# Editing a nanobody against the ribonuclease P protein component

An aspartate on a helix of the ribonuclease P protein component lay at the centre of the site modelled here, with serine, arginine and isoleucine side chains from a nanobody gathered around it. The structures and effects described below all came from structure prediction, and no binding was measured.

Target sequence: MPPAVSVCASSGISVLRKRSDFLKAARARRQGAGSMMVQARKRDAGEAEGIRVGFTCSKKVGNAVARNRAKRRLREAARLVLPDMGRPGWDYVLIGRPSDTASRPFDGLLDDLRRALRKLHAPKP

Starting nanobody: QLQLVESGGGLVQAGGSMRLSCAASRNVEYWIRGWHRQAPGKQRELVAKISYLRTTYADSVKGRFTISRDNTKNTVYLQMNSLKVEDTAVYYCAAFDPYKEKTYWGQGTQVTVSS

Numbering runs sequentially along each chain, not by an antibody scheme, and the aspartate was target D84. The binder's CDR2 lay against target P83 and D84, its CDR1 reached target R87 and P88, and its CDR3 met target M85, R118 and H121. Each trial edited the template, meaning the best design so far, and was compared with it. Edited positions always belong to the binder.

## Trial 1: R54->W/Y99->A

R54 in CDR2 formed a salt bridge with target D84 and hydrogen-bonded to the backbone of target L80. Y99 in CDR3 lay among target M85, R87, R118 and H121, hydrogen-bonding to the M85 backbone.

The variant ranked far lower and could not be placed reliably. Tryptophan has no positive charge and alanine has no ring, so either edit could have removed an anchor.

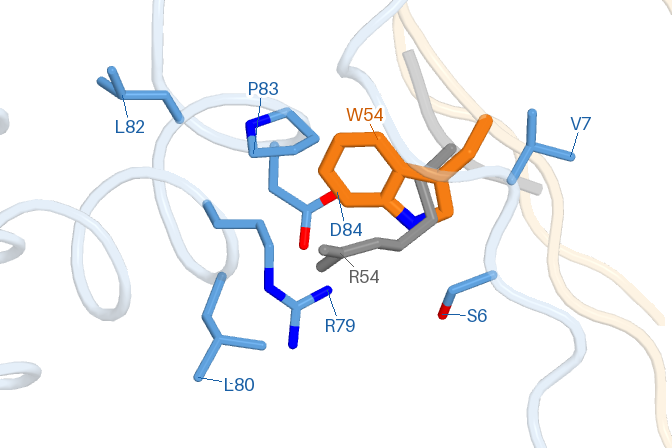
R54->W overlaid on the template's pose near target L80, P83 and D84, with the old side chain gray, the new one orange and target residues blue. Dashes in these pictures mark polar contacts in a single prediction; the text counts only contacts that most of the models share.

## Trial 2: I32->L/L53->V

I32 in CDR1 rested against target D84. L53 in CDR2 touched target G12, I13 and P83, and its backbone hydrogen-bonded to that of P83.

These edits were predicted to be severely damaging, leaving no dependable binding arrangement. Both preserved hydrophobic character, which suggested that length or branching mattered at one or both positions.

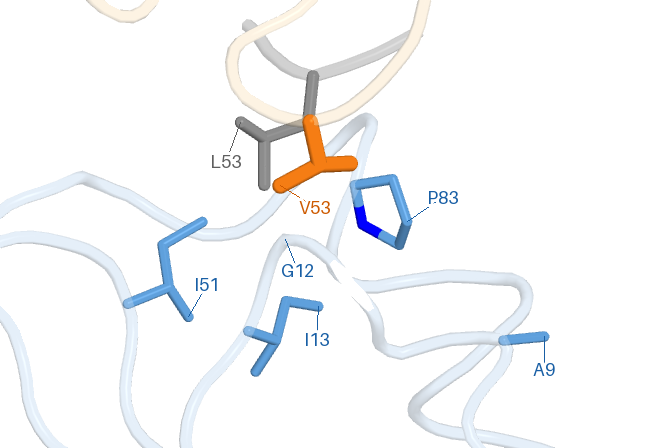
L53->V beside target G12, I13 and P83.

## Trial 3: L53->Q/T56->H

L53 covered the nonpolar patch at target G12, I13 and P83, whereas T56, also in CDR2, had no consistent target contact.

The pair was expected to hurt badly, and the binder's position became uncertain. A polar amide may have suited that patch poorly, although the histidine could also have contributed.

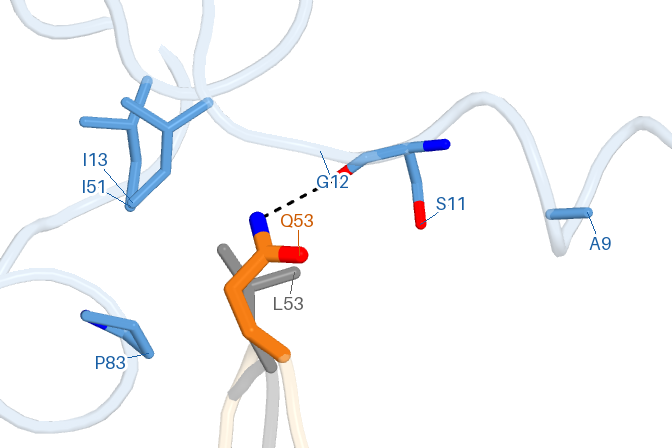
L53->Q near target G12, I13, I51 and P83.

## Trial 4: S51->D/E101->D

S51 in CDR2 hydrogen-bonded to target D84 and the backbone of target P83. E101 in CDR3 made a salt bridge with target R118.

This design ranked far below the template, and no trustworthy complex emerged. Aspartate at 51 would plausibly repel target D84, while the shorter acid at 101 might struggle to reach its partner.

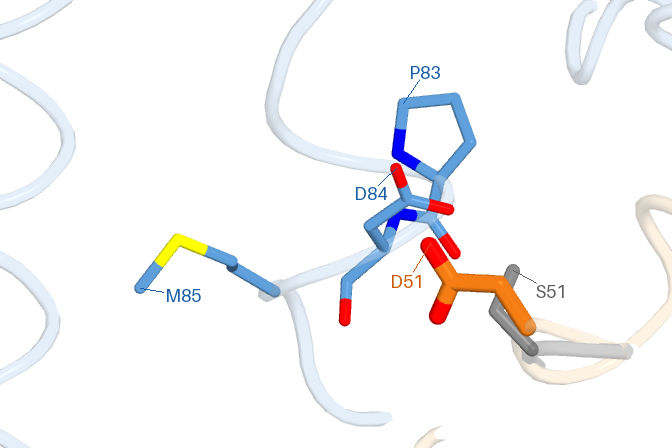
S51->D overlaid on the template's pose, with target P83, D84 and M85.

## Trial 5: Y52->I/R54->Y

The ring of Y52 in CDR2 lay against target I51 and P88, and R54 paired with target D84.

The combination was predicted to be very damaging. With the docking unresolved, the cause could only be inferred: the loss of a broad aromatic face, of a complementary charge, or of both.

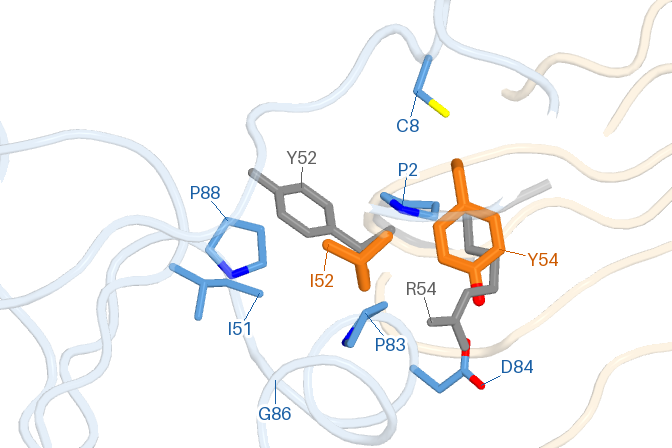
Y52->I and R54->Y with target I51, P83, D84 and P88.

## Trial 6: Y30->N/T55->I

Y30 in CDR1 leaned on target R87 and P88. T55 in CDR2 made no lasting contact with the target.

The variant ranked higher and became the template. N30 kept only the contact with target R87, and I55 gained no steady partner, so the contacts did not explain the gain. An effect on loop shape was one possibility.

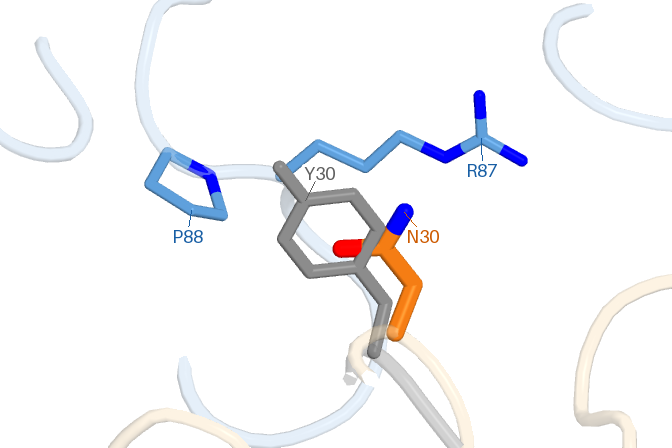
Y30->N next to target R87 and P88.

## Trial 7: N30->D/R54->M

The recently introduced N30 touched target R87, while R54 engaged target L80, P83 and D84.

Together the edits were expected to hurt greatly, and the model found no convincing placement. An acid near target R87 looks reasonable on charge alone, so suspicion fell more on methionine, which is long and flexible like arginine but cannot form a salt bridge.

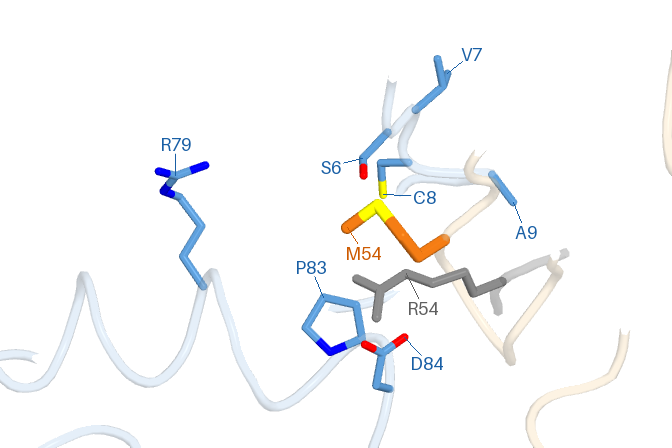
R54->M near target R79, P83 and D84.

## Trial 8: I32->V/L53->M

I32 contacted target D84, and L53 fitted against target G12, I13 and P83.

The result ranked far lower, with no reliable orientation on the target. Valine shortened one side chain and methionine removed the branch from the other. As in trial 2, hydrophobicity alone seemed insufficient.

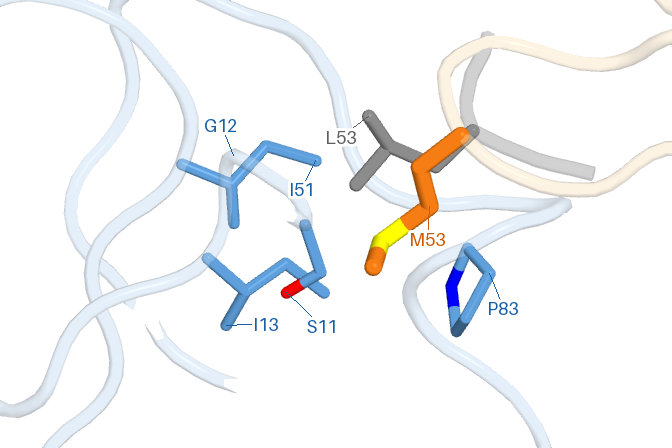
L53->M beside target G12, I13, I51 and P83.

## Trial 9: L53->I/R54->Y

Both original residues touched target P83, with L53 bonding to its backbone and R54 reaching the charge of target D84.

Replacing them was predicted to be highly damaging, and the interface was left undefined. Isoleucine branches closer to the main chain than leucine and may have disturbed the backbone pairing, while tyrosine offered no positive charge.

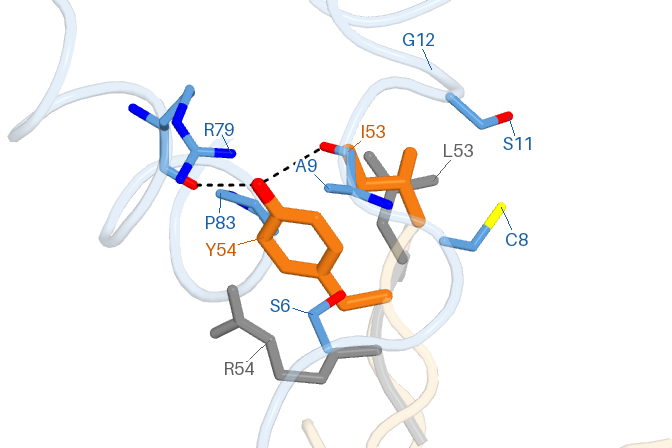
L53->I and R54->Y near target G12, R79 and P83.

## Trial 10: F96->Y/K100->T

In CDR3, F96 had no regular target partner, and K100 lay against target P123.

This pair was expected to help, and both edits were carried forward. T100 still touched target P123, Y96 remained without a steady contact, and the backbone of binder P98 gained a hydrogen bond to target R118. The loop may have settled differently, but neither edit could be credited alone.

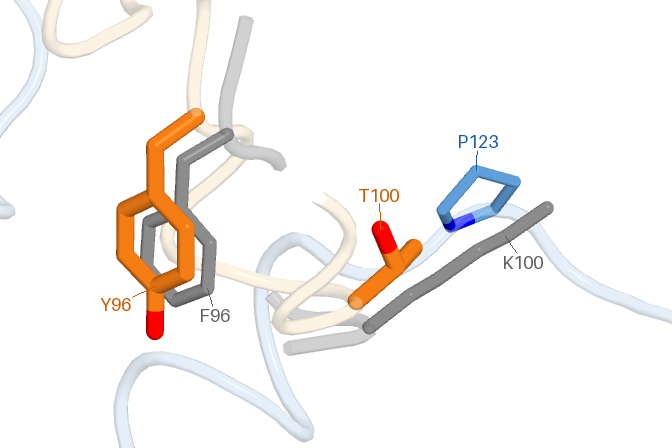
F96->Y and K100->T with target P123.

## Trial 11: R33->L/D97->N

Neither R33 in CDR1 nor D97 in CDR3 touched the target consistently.

The edits were predicted to be advantageous and joined the template. Neither new residue made a steady contact, and the hydrogen bond from binder P98 to target R118 disappeared, leaving the gain unexplained by contacts. Removing charges beside the binding residues might have helped indirectly.

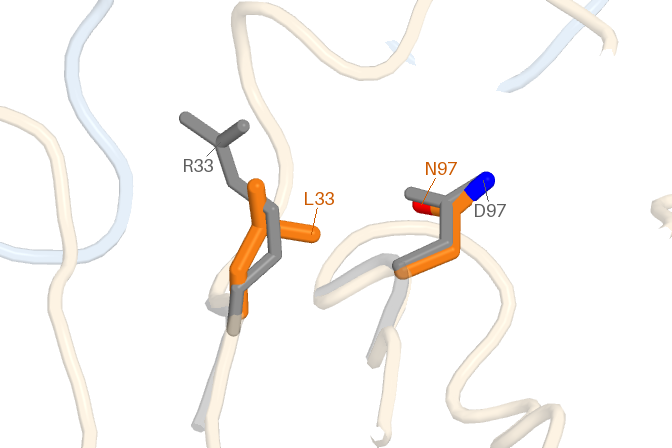
R33->L and D97->N, with no target residue close enough to be drawn.

## Trial 12: W31->F/T56->I

W31 in CDR1 and T56 in CDR2 both lacked persistent contacts with the target.

The changes were predicted to be tolerated: the variant ranked about level, and the template stayed as it was. F31 and I56 found no steady partners either. The bond between binder P98 and target R118 returned without evident benefit, suggesting that it was a poor guide to rank.

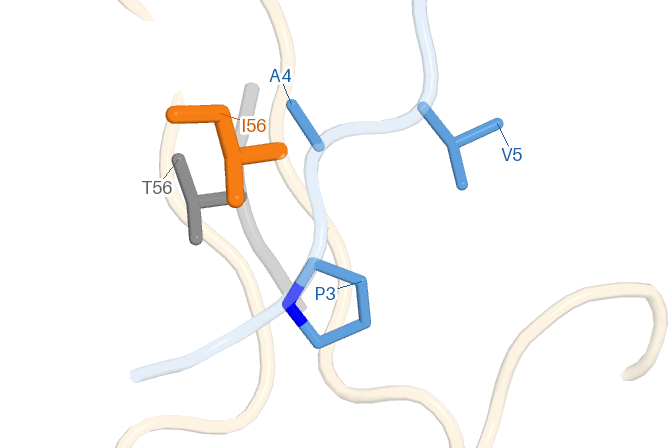
T56->I near target P3, A4 and V5.

## Trial 13: R54->Y/Y99->N

R54 supplied the salt bridge to target D84. Y99 bonded to the backbone of target M85 and by now touched target A122 as well as M85, R87, R118 and H121.

The design ranked far lower and had no credible docking. Asparagine can hydrogen-bond, but it probably lacked tyrosine's reach and surface, and position 54 again lost its charge.

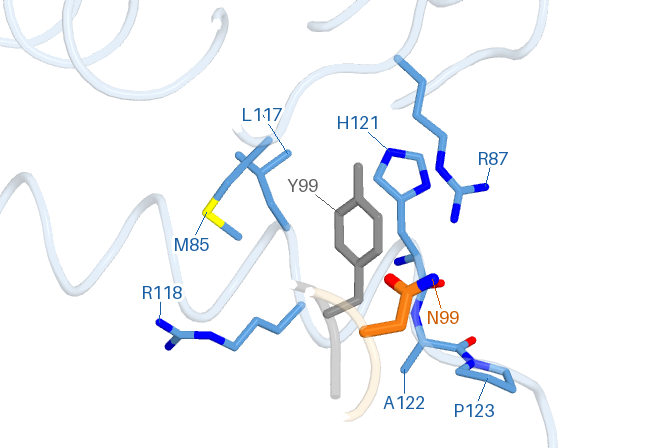
Y99->N overlaid on the template's pose among target M85, R87, R118 and H121.

## Trial 14: N30->E/Y52->H

N30 sat against target R87, and Y52 spanned target I51 and P88.

This variant was expected to hurt, though less severely than the preceding one. E30 gained a salt bridge with target R87, and binder P98 bonded to target R118 again, but H52 kept only target P88. Losing the nonpolar contact with target I51 may have outweighed an ion pair that had to compete with water.

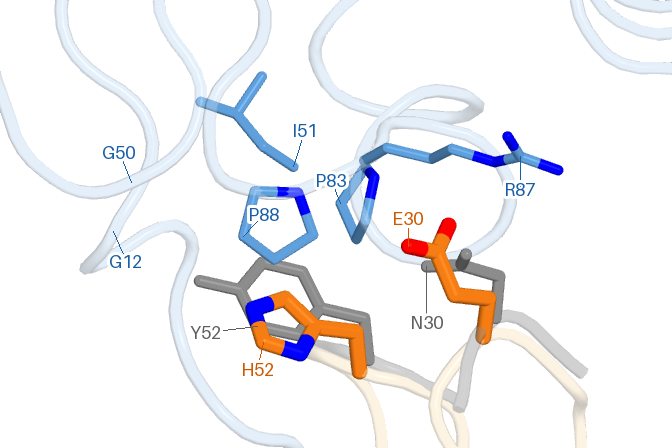
N30->E and Y52->H with target I51, R87 and P88.

## Trial 15: L53->F/P98->W

L53 occupied the patch at target G12, I13 and P83, while P98 in CDR3 rested on target M85.

The prediction was heavily damaging, with no settled binding mode. Either larger ring may have crowded the interface, and removing proline could also have loosened CDR3.

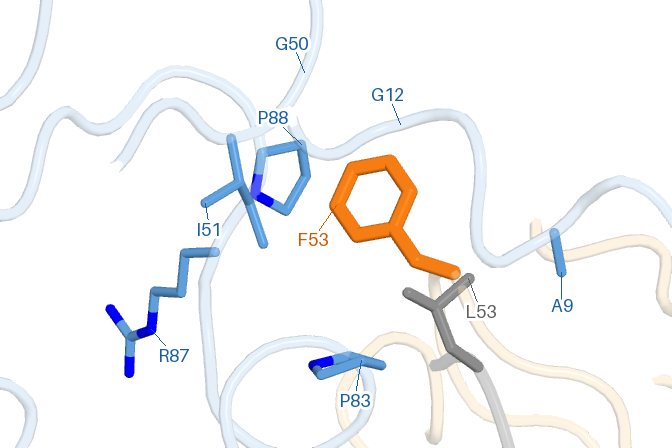
L53->F near target G12, I51, P83 and P88.

## Trial 16: P98->W/T100->Y

P98 contacted target M85, and T100 only grazed target P123.

The edited binder ranked far below the template and could not be positioned with confidence. Tryptophan at 98 was shared with trial 15, making it a plausible cause, though it was never tried alone.

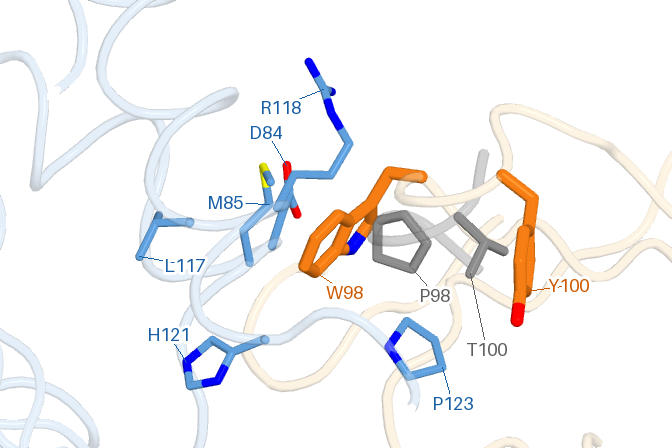
P98->W and T100->Y with target M85, R118, H121 and P123.

## Trial 17: N30->P/Y99->F

N30 touched target R87. Y99 combined broad packing with its hydrogen bond to the backbone of target M85.

These edits were expected to hurt a great deal. P30 merely brushed target D84 and R87. F99 kept target M85 and H121 but lost the hydrogen bond and its contacts with target R87, R118 and A122, although binder P98 regained its bond to target R118. The tyrosine hydroxyl probably helped seat the ring, but proline may also have distorted CDR1.

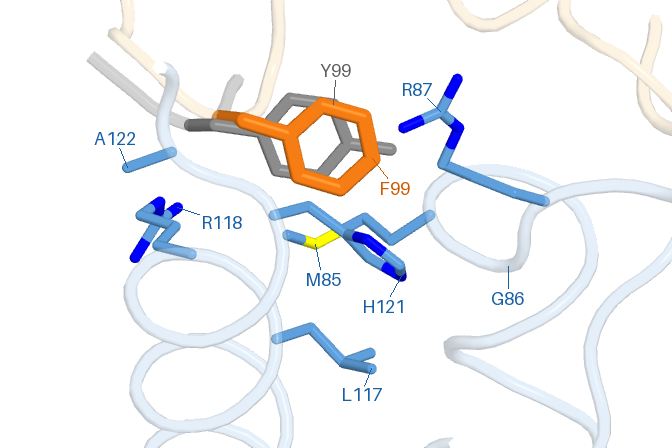
Y99->F among target M85, R87, R118, H121 and A122.

## Trial 18: L53->I/R54->N

L53 paired backbone to backbone with target P83. R54 lay against target P83 and D84, forming a salt bridge to the latter and a hydrogen bond to the backbone of target L80.

The variant ranked far lower. I53 still touched target G12, I13 and P83 but lost the backbone bond, and N54 made only a hydrogen bond to target D84. Nonpolar packing and a short neutral amide apparently could not replace the original polar network.

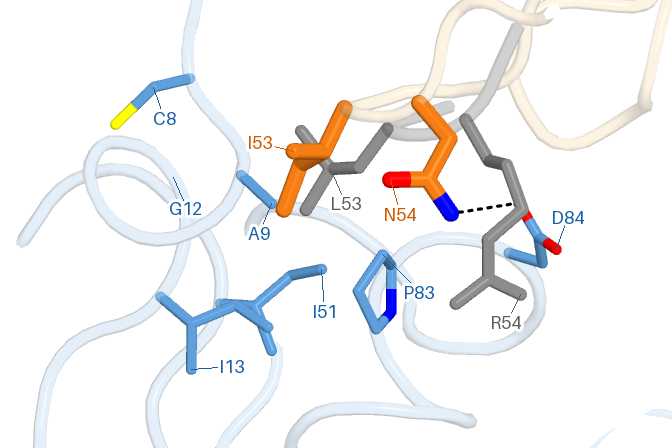
L53->I and R54->N beside target G12, I13, P83 and D84.

## The design carrying Y30->N/R33->L/T55->I/F96->Y/D97->N/K100->T

The best design overall was the template from trial 11, which also carried the edits of trials 6 and 10. It ranked far higher than the start, and its interface was predicted with confidence.

Final sequence: QLQLVESGGGLVQAGGSMRLSCAASRNVENWILGWHRQAPGKQRELVAKISYLRITYADSVKGRFTISRDNTKNTVYLQMNSLKVEDTAVYYCAAYNPYTEKTYWGQGTQVTVSS

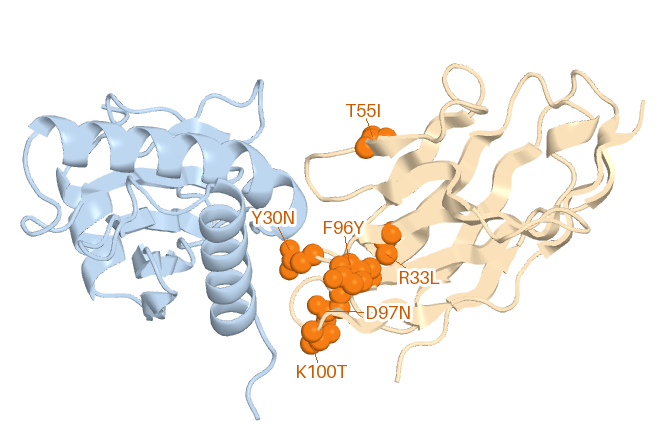
The whole final complex, with the target pale blue, the binder pale orange and side chains that differ from the start as orange spheres.

## What this target wants from a binder

The predictions favored a CDR2 closely fitted around target P83 and D84. That meant a small hydrogen-bonding serine at 51, a tyrosine at 52 spanning target I51 and P88, a leucine at 53 with its backbone bond intact, and an arginine at 54 for charge and reach. I32 flanked the same target aspartate.

In CDR3, they favored a compact proline at 98 against target M85, a tyrosine at 99 offering both ring and hydroxyl, and a glutamate at 101 facing target R118. Because all edits came in pairs, each preference remained an inference.

The changes to avoid were those that removed the charge at 54, put an acid at 51, reshaped 53 even conservatively, added bulk at 98 or trimmed either contact tyrosine. Predicted gains came from neutral replacements at the rim (30 and 100) and at positions without steady target contacts (33, 55, 96 and 97), with the central residues left in place.